# Substitutions in a minibinder against an Hpt domain-containing protein

The target was an Hpt domain-containing protein from Eubacteriales: MTVQECYERIGGDYESVFGRFRKEDRIKKFVFRFPGDKSFETLCTSFESGNMEEAFRAAHTLKGVSQNLSFDRLYKSSHEITEALRAEDKEAVETLLPRVREDYELTVSTIQALQAEEA

The starting design was a 67-residue minibinder: SVRERFLREFREFRRAPKVPYDGAYELVLELDADIIEDGEMTDEEIRAALARLRRFAAERRARRAAQ

Predicted structure:
């Protein structure tokens, strides 16, 4: 699997990230660090415990990281849940969370597969 | 030089106490630093990166003061 194929599988924009990062080695350096990001885990635990402000902060961070890496699919679902959290709409958050989880897990598992091939 | 100024302030930013949920800012600044260290930014681009760094540092300070 190539880096470009990884981006295609996760619904990302390889042309966009290449334009900003300027070389593939730099893209890989930052992409391989993404599985270590704790924003999705914190979003889930904070929302479950009723801490809407922390859940919003975590979702906003996940959205920002996704945008900066051109993970467009995860960015879109993260953006939607961020706005639901800003509105404190618990039902909307509960409805959206499975999609964010699906997008996050797809992104992490695909990156980990690419990383294993590079090892 | 503006390059030296950015890299010095970026090292200070990295050493300073963190706040929760600033990972998107850190990613942007780490990318800027990596490109600058490779010599791939003009002075104008570095000035823009320095403005971003200072804005993020100020936001971090404000969030710490609010806690």
């Amino acid at each position: 699997m190539t880096v470009q194929e990884c981006y295609e599988r996760i619904g990302g924009d390889y042309e966009s990230v290449f334009g900003r990062f300027r070389k593939e080695d730099r893209i890989k350096k930052f992409v391989f660090r993404f599985p270590g990001d704790k924003s999705f885990e914190t979003l889930c635990t904070s929302f479950e415990s009723g801490n809407m402000e922390e859940a919003f902060r975590a979702a906003h961070t996940l959205k920002g990281v996704s945008q900066n890496l051109s993970f467009d699919r995860l960015y879109k679902s993260s953006h939607e849940i961020t706005e639901a959290l800003r509105a404190e709409d618990k039902e909307a958050v509960e409805t959206l969370l499975p999609r964010v989880r699906e997008d996050y897990e797809l992104t992490v598992s695909t990156i980990q597969a690419l990383q294993a091939e590079e090892a | 030089s503006v390059r030296e100024r950015f890299l010095r302030e970026f090292r200070e930013f990295r050493r300073a106490p963190k706040v929760p949920y600033d990972g998107a800012y850190e990613l942007v600044l780490e990318l800027d630093a990596d490109i600058i260290e490779d010599g791939e930014m003009t002075d104008e681009e570095i000035r823009a990166a320095l403005a971003r760094l200072r804005r993020f540092a100020a936001e971090r300070r404000a969030r710490r003061a609010a806690q």

All structures and outcomes described here were computed, and none has been tested by experiment.

## The site

The target's site was mostly helical, with a hydrophobic patch of Phe21, Phe30, Val65 and Leu69 bordered by the basic residues Arg22, Lys23, Arg26, Lys29 and Arg33. The binder's second helix laid Leu27 and Leu31 on the patch, while its Glu30, Asp34, Asp38, Glu40 and Glu45 met the basic border. From a loop, binder Tyr21 reached target Thr42, Glu54, Arg57 and Ala58.

Each round was built on and compared with the reference, meaning the best design up to that point, initially the starting design. All substitutions were in the binder.

## Round 1: Asp38→Trp + Glu45→Asn

With Trp38 and Asn45, the design was much less likely to bind, by the model. Asp38 had formed salt bridges with target Lys23 and Arg26, and Glu45 with Arg22. The variant could not be placed reliably. Removing acids from a basic surface plausibly hurt, though tryptophan's bulk may also have mattered.

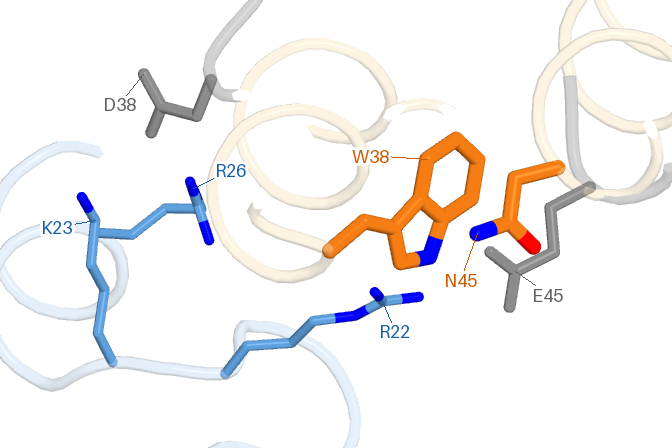
Asp38→Trp + Glu45→Asn overlaid on the reference pose, with old side chains in gray, new ones in orange, and target Arg22, Lys23 and Arg26 in blue. In every panel, a dashed line is a polar contact in that particular model; some don't hold up in repeat predictions, and the text doesn't count them.

## Round 2: Gly23→Leu + Asp34→Asn

The model rated binding far less likely with Leu23 and Asn34. Leu23 rested against target Thr61, which glycine had only grazed. Asn34 hydrogen-bonded to target Arg26 and lay against it, but the aspartate's salt bridges to Arg26 and Lys29 were gone. Asparagine has nearly the shape of aspartate, so the missing charge is a reasonable suspect, although its effect was not separated from the leucine's.

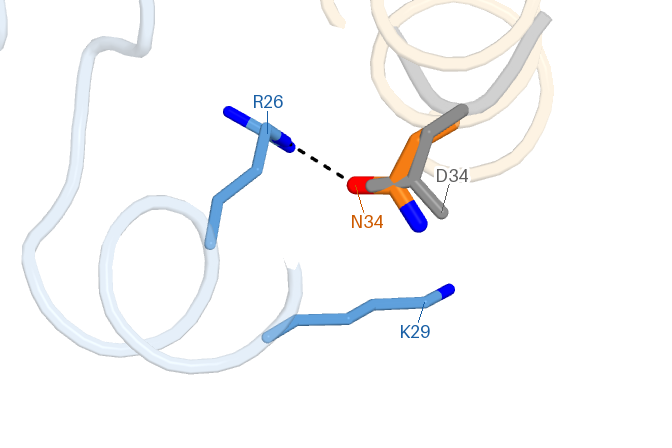
Asp34→Asn beside target Arg26 and Lys29.

## Round 3: Leu27→Glu + Leu31→Lys

Replacing these leucines with glutamate and lysine lowered the predicted likelihood of binding. Glu27 kept target Phe30 but lost Asn68 and Leu69. Lys31 still touched target Phe21 and Phe30, lost Arg26, and brought its positive charge near Arg20. Charged groups probably suited the hydrophobic patch poorly, and new contacts from binder Val28 to target Asn68 and binder Asp34 to target Arg26 did not compensate.

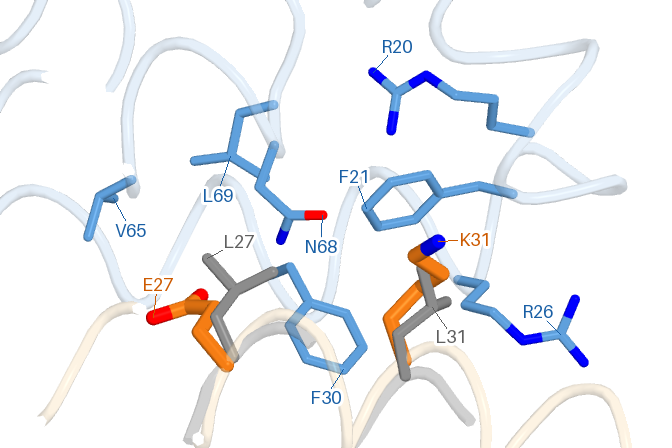
Leu27→Glu + Leu31→Lys among target Arg20, Phe21, Phe30, Asn68 and Leu69.

## Round 4: Tyr21→Glu + Leu31→Tyr

The variant carrying Glu21 and Tyr31 came out far less likely to bind, and the model found no dependable pose. Tyr21 had covered target Thr42, Glu54, Arg57 and Ala58, while Leu31 had nestled against Phe21, Arg26 and Phe30. Glutamate offers no broad ring surface, and tyrosine may have been too large for the leucine's space.

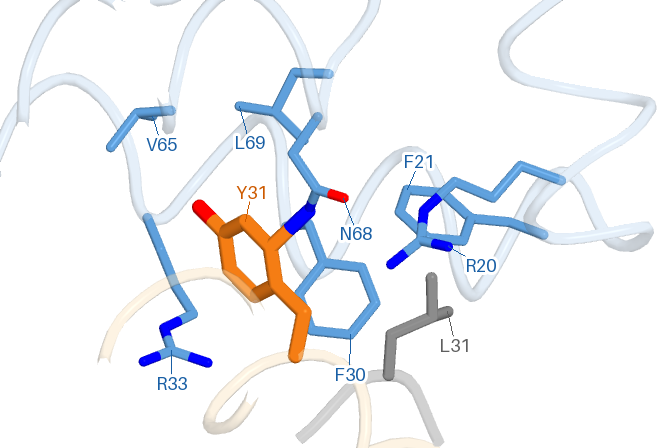
Leu31→Tyr with target Phe21, Phe30, Val65 and Leu69.

## Round 5: Leu27→Lys + Glu30→Lys

Lysines at 27 and 30 made predicted binding much less likely. Leu27 had contacted target Phe30, Asn68 and Leu69, and Glu30 had paired with target Arg33. The new arrangement was too uncertain to read, but repulsion from Arg33 and a charge on the hydrophobic patch are both credible causes.

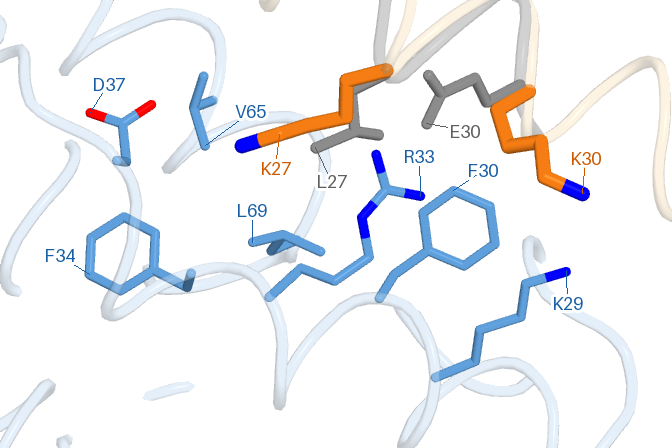
Leu27→Lys + Glu30→Lys superimposed on the reference pose, near target Phe30, Arg33 and Leu69.

## Round 6: Asp34→Leu + Ile35→Ala

Leu34 and Ala35 sharply reduced the modelled chance of binding. Leu34 touched target Phe30 in place of the salt bridges to Arg26 and Lys29. Ala35 scarcely reached target Arg26, whereas isoleucine had lain along Arg22 and Arg26. Binder Leu31 also lost target Arg26 and Phe30, and binder Glu40 lost its backbone hydrogen bond to Arg22, suggesting that this whole stretch had loosened.

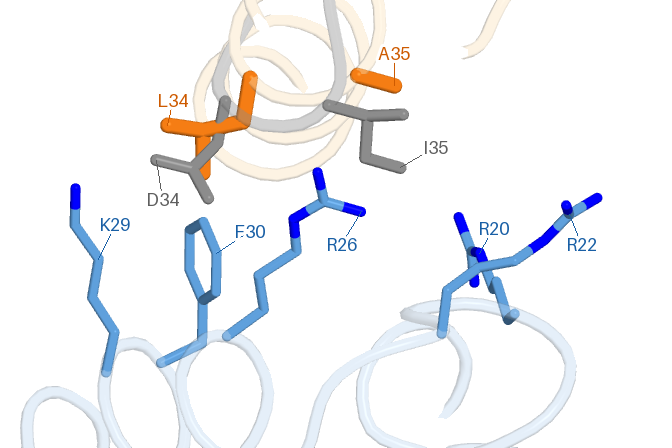
Asp34→Leu + Ile35→Ala facing target Arg22, Arg26, Lys29 and Phe30.

## Round 7: Ile35→Leu + Glu40→Asp + Met41→Ala

Together, Leu35, Asp40 and Ala41 made the design more likely to bind, by the model, and it became the reference. Leu35 kept the packing against target Arg22 and Arg26, and Asp40 kept the backbone hydrogen bond to Arg22 and the salt bridge with Arg26. Ala41 brushed target Arg22, where methionine had made no lasting contact. The same chemistry may have fitted better in these shapes, but no single substitution can take the credit.

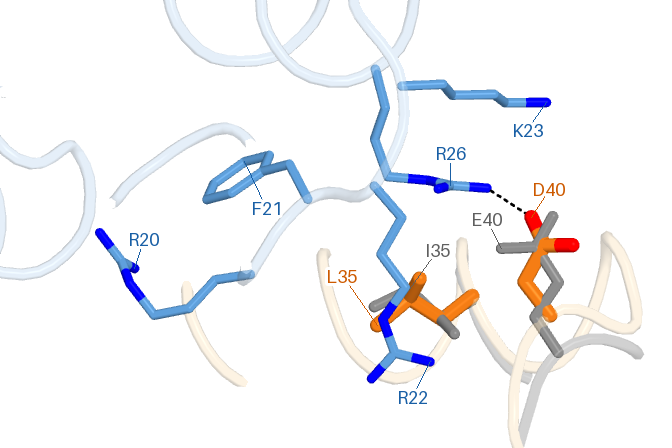
Ile35→Leu + Glu40→Asp beside target Arg22, Lys23 and Arg26.

## Round 8: Leu31→Tyr + Leu35→Ser

Binding was predicted to be far less likely with Tyr31 and Ser35, and no trustworthy pose emerged. Between them, the leucines had covered target Phe21, Arg22, Arg26 and Phe30. Serine offers little nonpolar surface to the hydrocarbon part of an arginine. Tyr31 may again have caused crowding, though it was never tried alone.

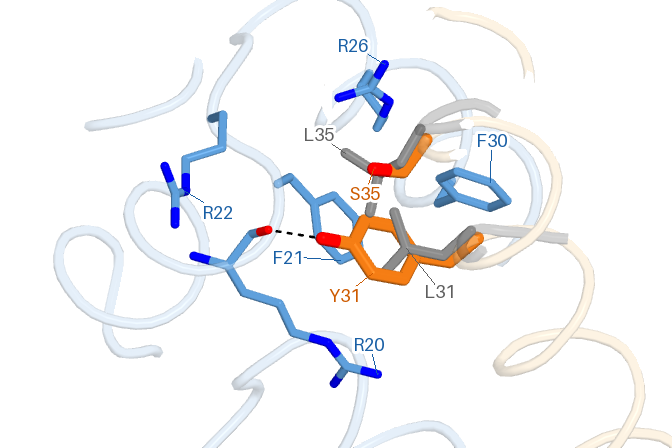
Leu31→Tyr + Leu35→Ser with target Phe21, Arg22, Arg26 and Phe30.

## Round 9: Leu27→Trp + Ala41→Gln

The model judged the design with Trp27 and Gln41 less likely to bind. Trp27 retained target Phe30 and Leu69, added Arg33, Phe34 and Val65, and gave up Asn68. Gln41, like alanine, only skimmed target Arg22. The contacts do not clearly explain the decline, a reminder that touching more residues need not mean a better fit.

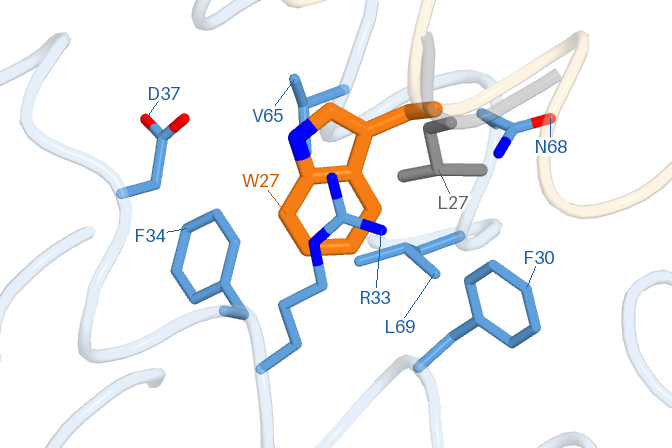
Leu27→Trp among target Phe30, Arg33, Phe34, Val65, Asn68 and Leu69.

## Round 10: Arg15→Asp + Glu26→Val

Asp15 and Val26 raised the predicted likelihood of binding, and both were carried into the new reference. Neither position touched the target consistently, before or after, so direct contacts offer no explanation. An effect on the binder's own fold or its overall charge is possible.

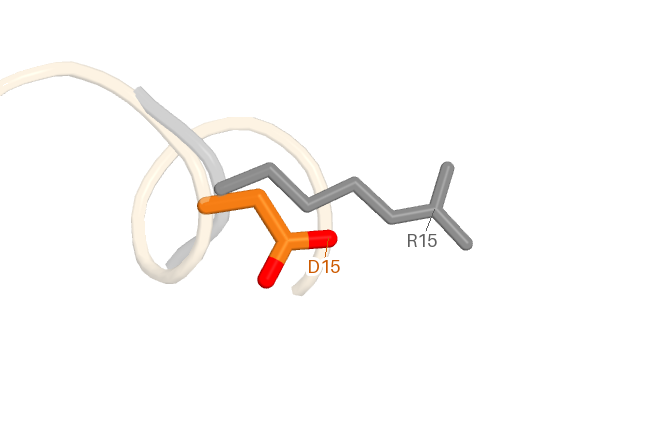
Arg15→Asp, with no target residue near enough to draw.

## Round 11: Ala24→Gly + Asp34→Glu

With Gly24 and Glu34, binding became less likely in the model. Gly24 kept a backbone hydrogen bond to target Asn68 but lost alanine's packing on Gly64. Glu34 held the salt bridge with target Lys29 and leaned on Lys29 and Phe30, but let go of Arg26. Binder Gly23 gained a backbone hydrogen bond to target Thr61. The longer acid may have been poorly placed for Arg26, or glycine may have destabilized the helix.

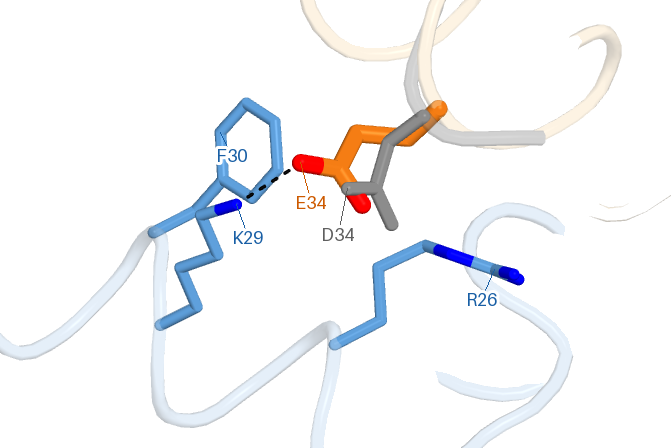
Asp34→Glu next to target Arg26, Lys29 and Phe30.

## Round 12: Tyr25→Gln + Phe56→Tyr

A design with Gln25 and Tyr56 was more likely to bind, by the model, and took over as the reference. Neither the old nor the new residues made persistent target contacts, but binder Ala24 now also packed against target Val65. A subtle reseating of the helix might account for the gain.

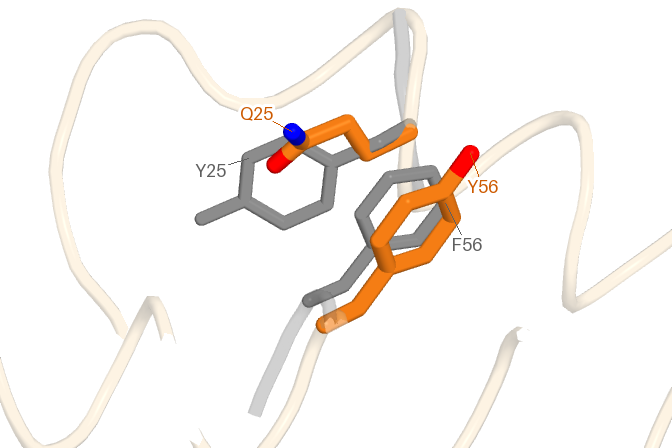
Tyr25→Gln + Phe56→Tyr, with no target residue within drawing distance.

## Round 13: Leu27→Gly + Leu31→Pro + Leu35→Gln

Exchanging these leucines for glycine, proline and glutamine left the design far less likely to bind in the prediction. Gly27 lost hold of the target, Pro31 kept Phe21 and Phe30, and Gln35 hydrogen-bonded to the backbone of target Arg20 and Phe21. The binder moved, and its Tyr21 lost target Ala58 and Thr61. Glycine and proline both disfavor helices, so distortion may have compounded the loss of hydrophobic surface.

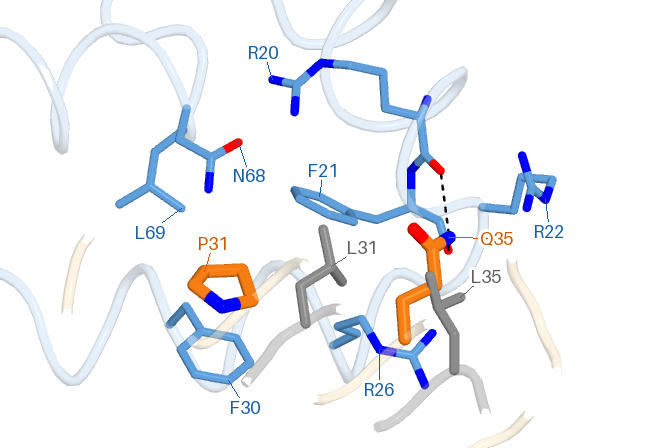
Leu31→Pro + Leu35→Gln near target Arg20, Phe21, Arg26 and Phe30.

## Round 14: Leu27→Gly + Glu30→Lys + Asp34→Glu

The computed likelihood of binding fell steeply with Gly27, Lys30 and Glu34, and the binder's placement was unresolved. The substitutions removed the leucine that had met target Phe30, Asn68 and Leu69, reversed the charge facing Arg33, and lengthened the acid facing Arg26 and Lys29. Any of these could have contributed.

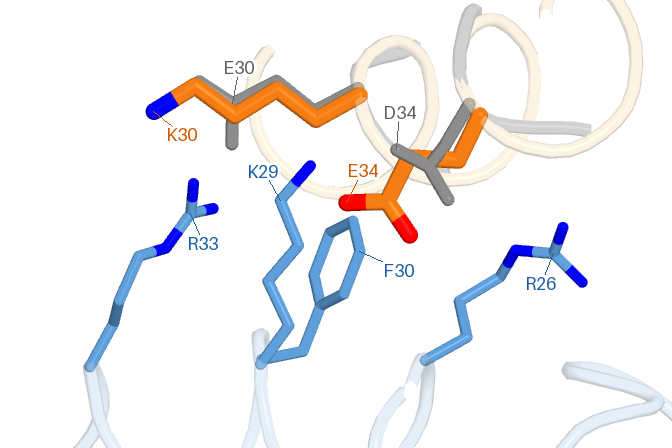
Glu30→Lys + Asp34→Glu laid onto the reference pose, with target Arg26, Lys29, Phe30 and Arg33.

## Round 15: Val28→Ala + Glu30→Arg

Ala28 and Arg30 gave a design that the model considered much less likely to bind. Position 28 stayed marginal to the interface, while Arg30 lost the glutamate's contacts with target Phe30 and Arg33. The binder shifted, its Tyr21 leaving target Thr42 and Glu54 for target Phe56. Repulsion from Arg33 would fit this result and both rounds with Lys30.

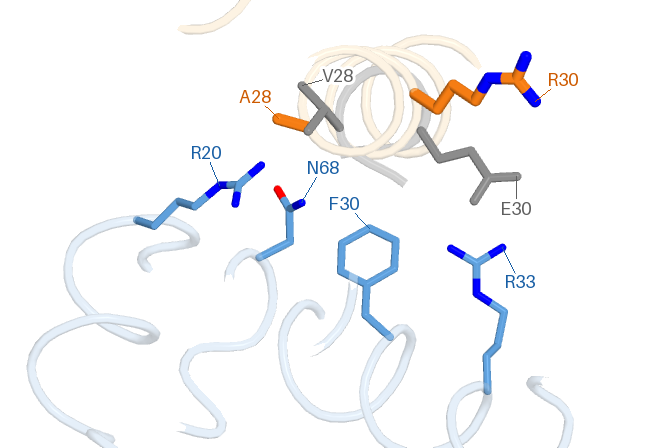
Val28→Ala + Glu30→Arg with target Arg20, Phe30, Arg33 and Asn68.

## Round 16: Tyr21→Met + Asp40→Trp

Met21 and Trp40 made binding less likely, by the model. Methionine kept none of the tyrosine's contacts, which had included hydrogen bonds to target Glu54 and Thr61. Trp40 preserved the backbone hydrogen bond to target Arg22 and lay against that residue, but forfeited salt bridges with Lys23 and Arg26. Binder Glu45 also lost its pairing with Arg22. Losses at either end of the interface could explain the decline.

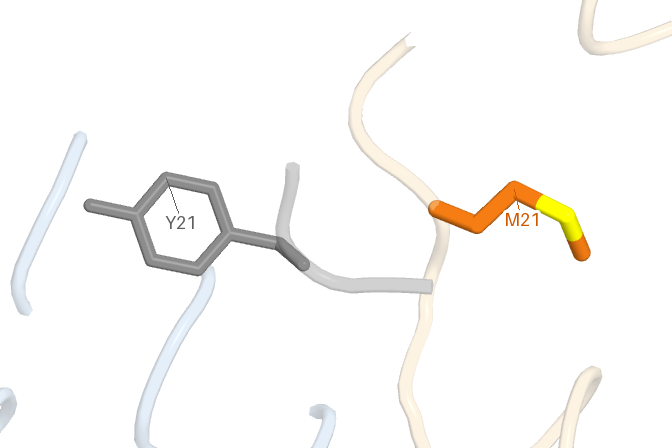
Tyr21→Met with the reference binder laid onto the new pose and no target residue close enough to show.

## The final design

The best design was the reference from round 12: SVRERFLREFREFRDAPKVPYDGAQVLVLELDADLIEDGDATDEEIRAALARLRRYAAERRARRAAQ

It carried Arg15→Asp + Tyr25→Gln + Glu26→Val + Ile35→Leu + Glu40→Asp + Met41→Ala + Phe56→Tyr. By the model, it was far more likely to bind than the starting design. Its interface was predicted with confidence, although binder Arg63 sat near the like-charged target Arg57.

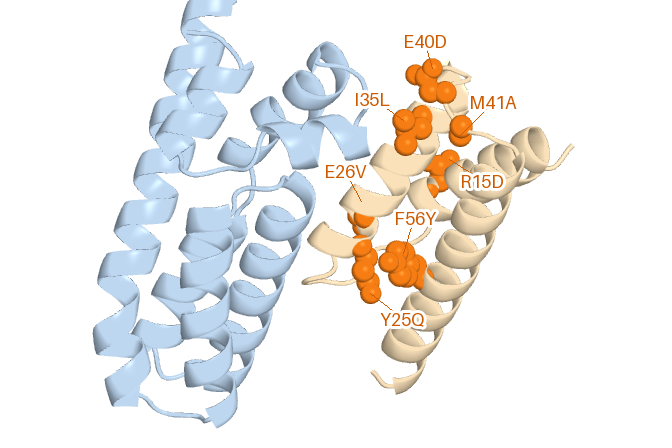
The final complex, with the target in pale blue, the binder in pale orange, and side chains that differ from the start as orange spheres.

## What this target wants from a binder

The predictions favored a helix with medium-sized hydrophobic side chains flanked by acids. Binder Leu27 and Leu31 covered the patch around target Phe30, and Leu35 lay along target Arg22 and Arg26. Binder Glu30 paired with target Arg33, the shorter Asp34 with Arg26 and Lys29, and Asp38, Asp40 and Glu45 with the cluster of Arg22, Lys23 and Arg26. At the other end, the favored designs kept a small Ala24 against target Gly64 and an aromatic Tyr21 against target Glu54 and Arg57.

Substitutions always came in groups, so preferences at single positions remain inferences. The predictions disfavored designs that put positive charge at binder position 30, removed interface acids, replaced Tyr21, or swapped the central leucines for charged, small polar, bulky aromatic or helix-breaking residues. They favored preserving the interface chemistry while making conservative changes at its edge and varying positions away from it.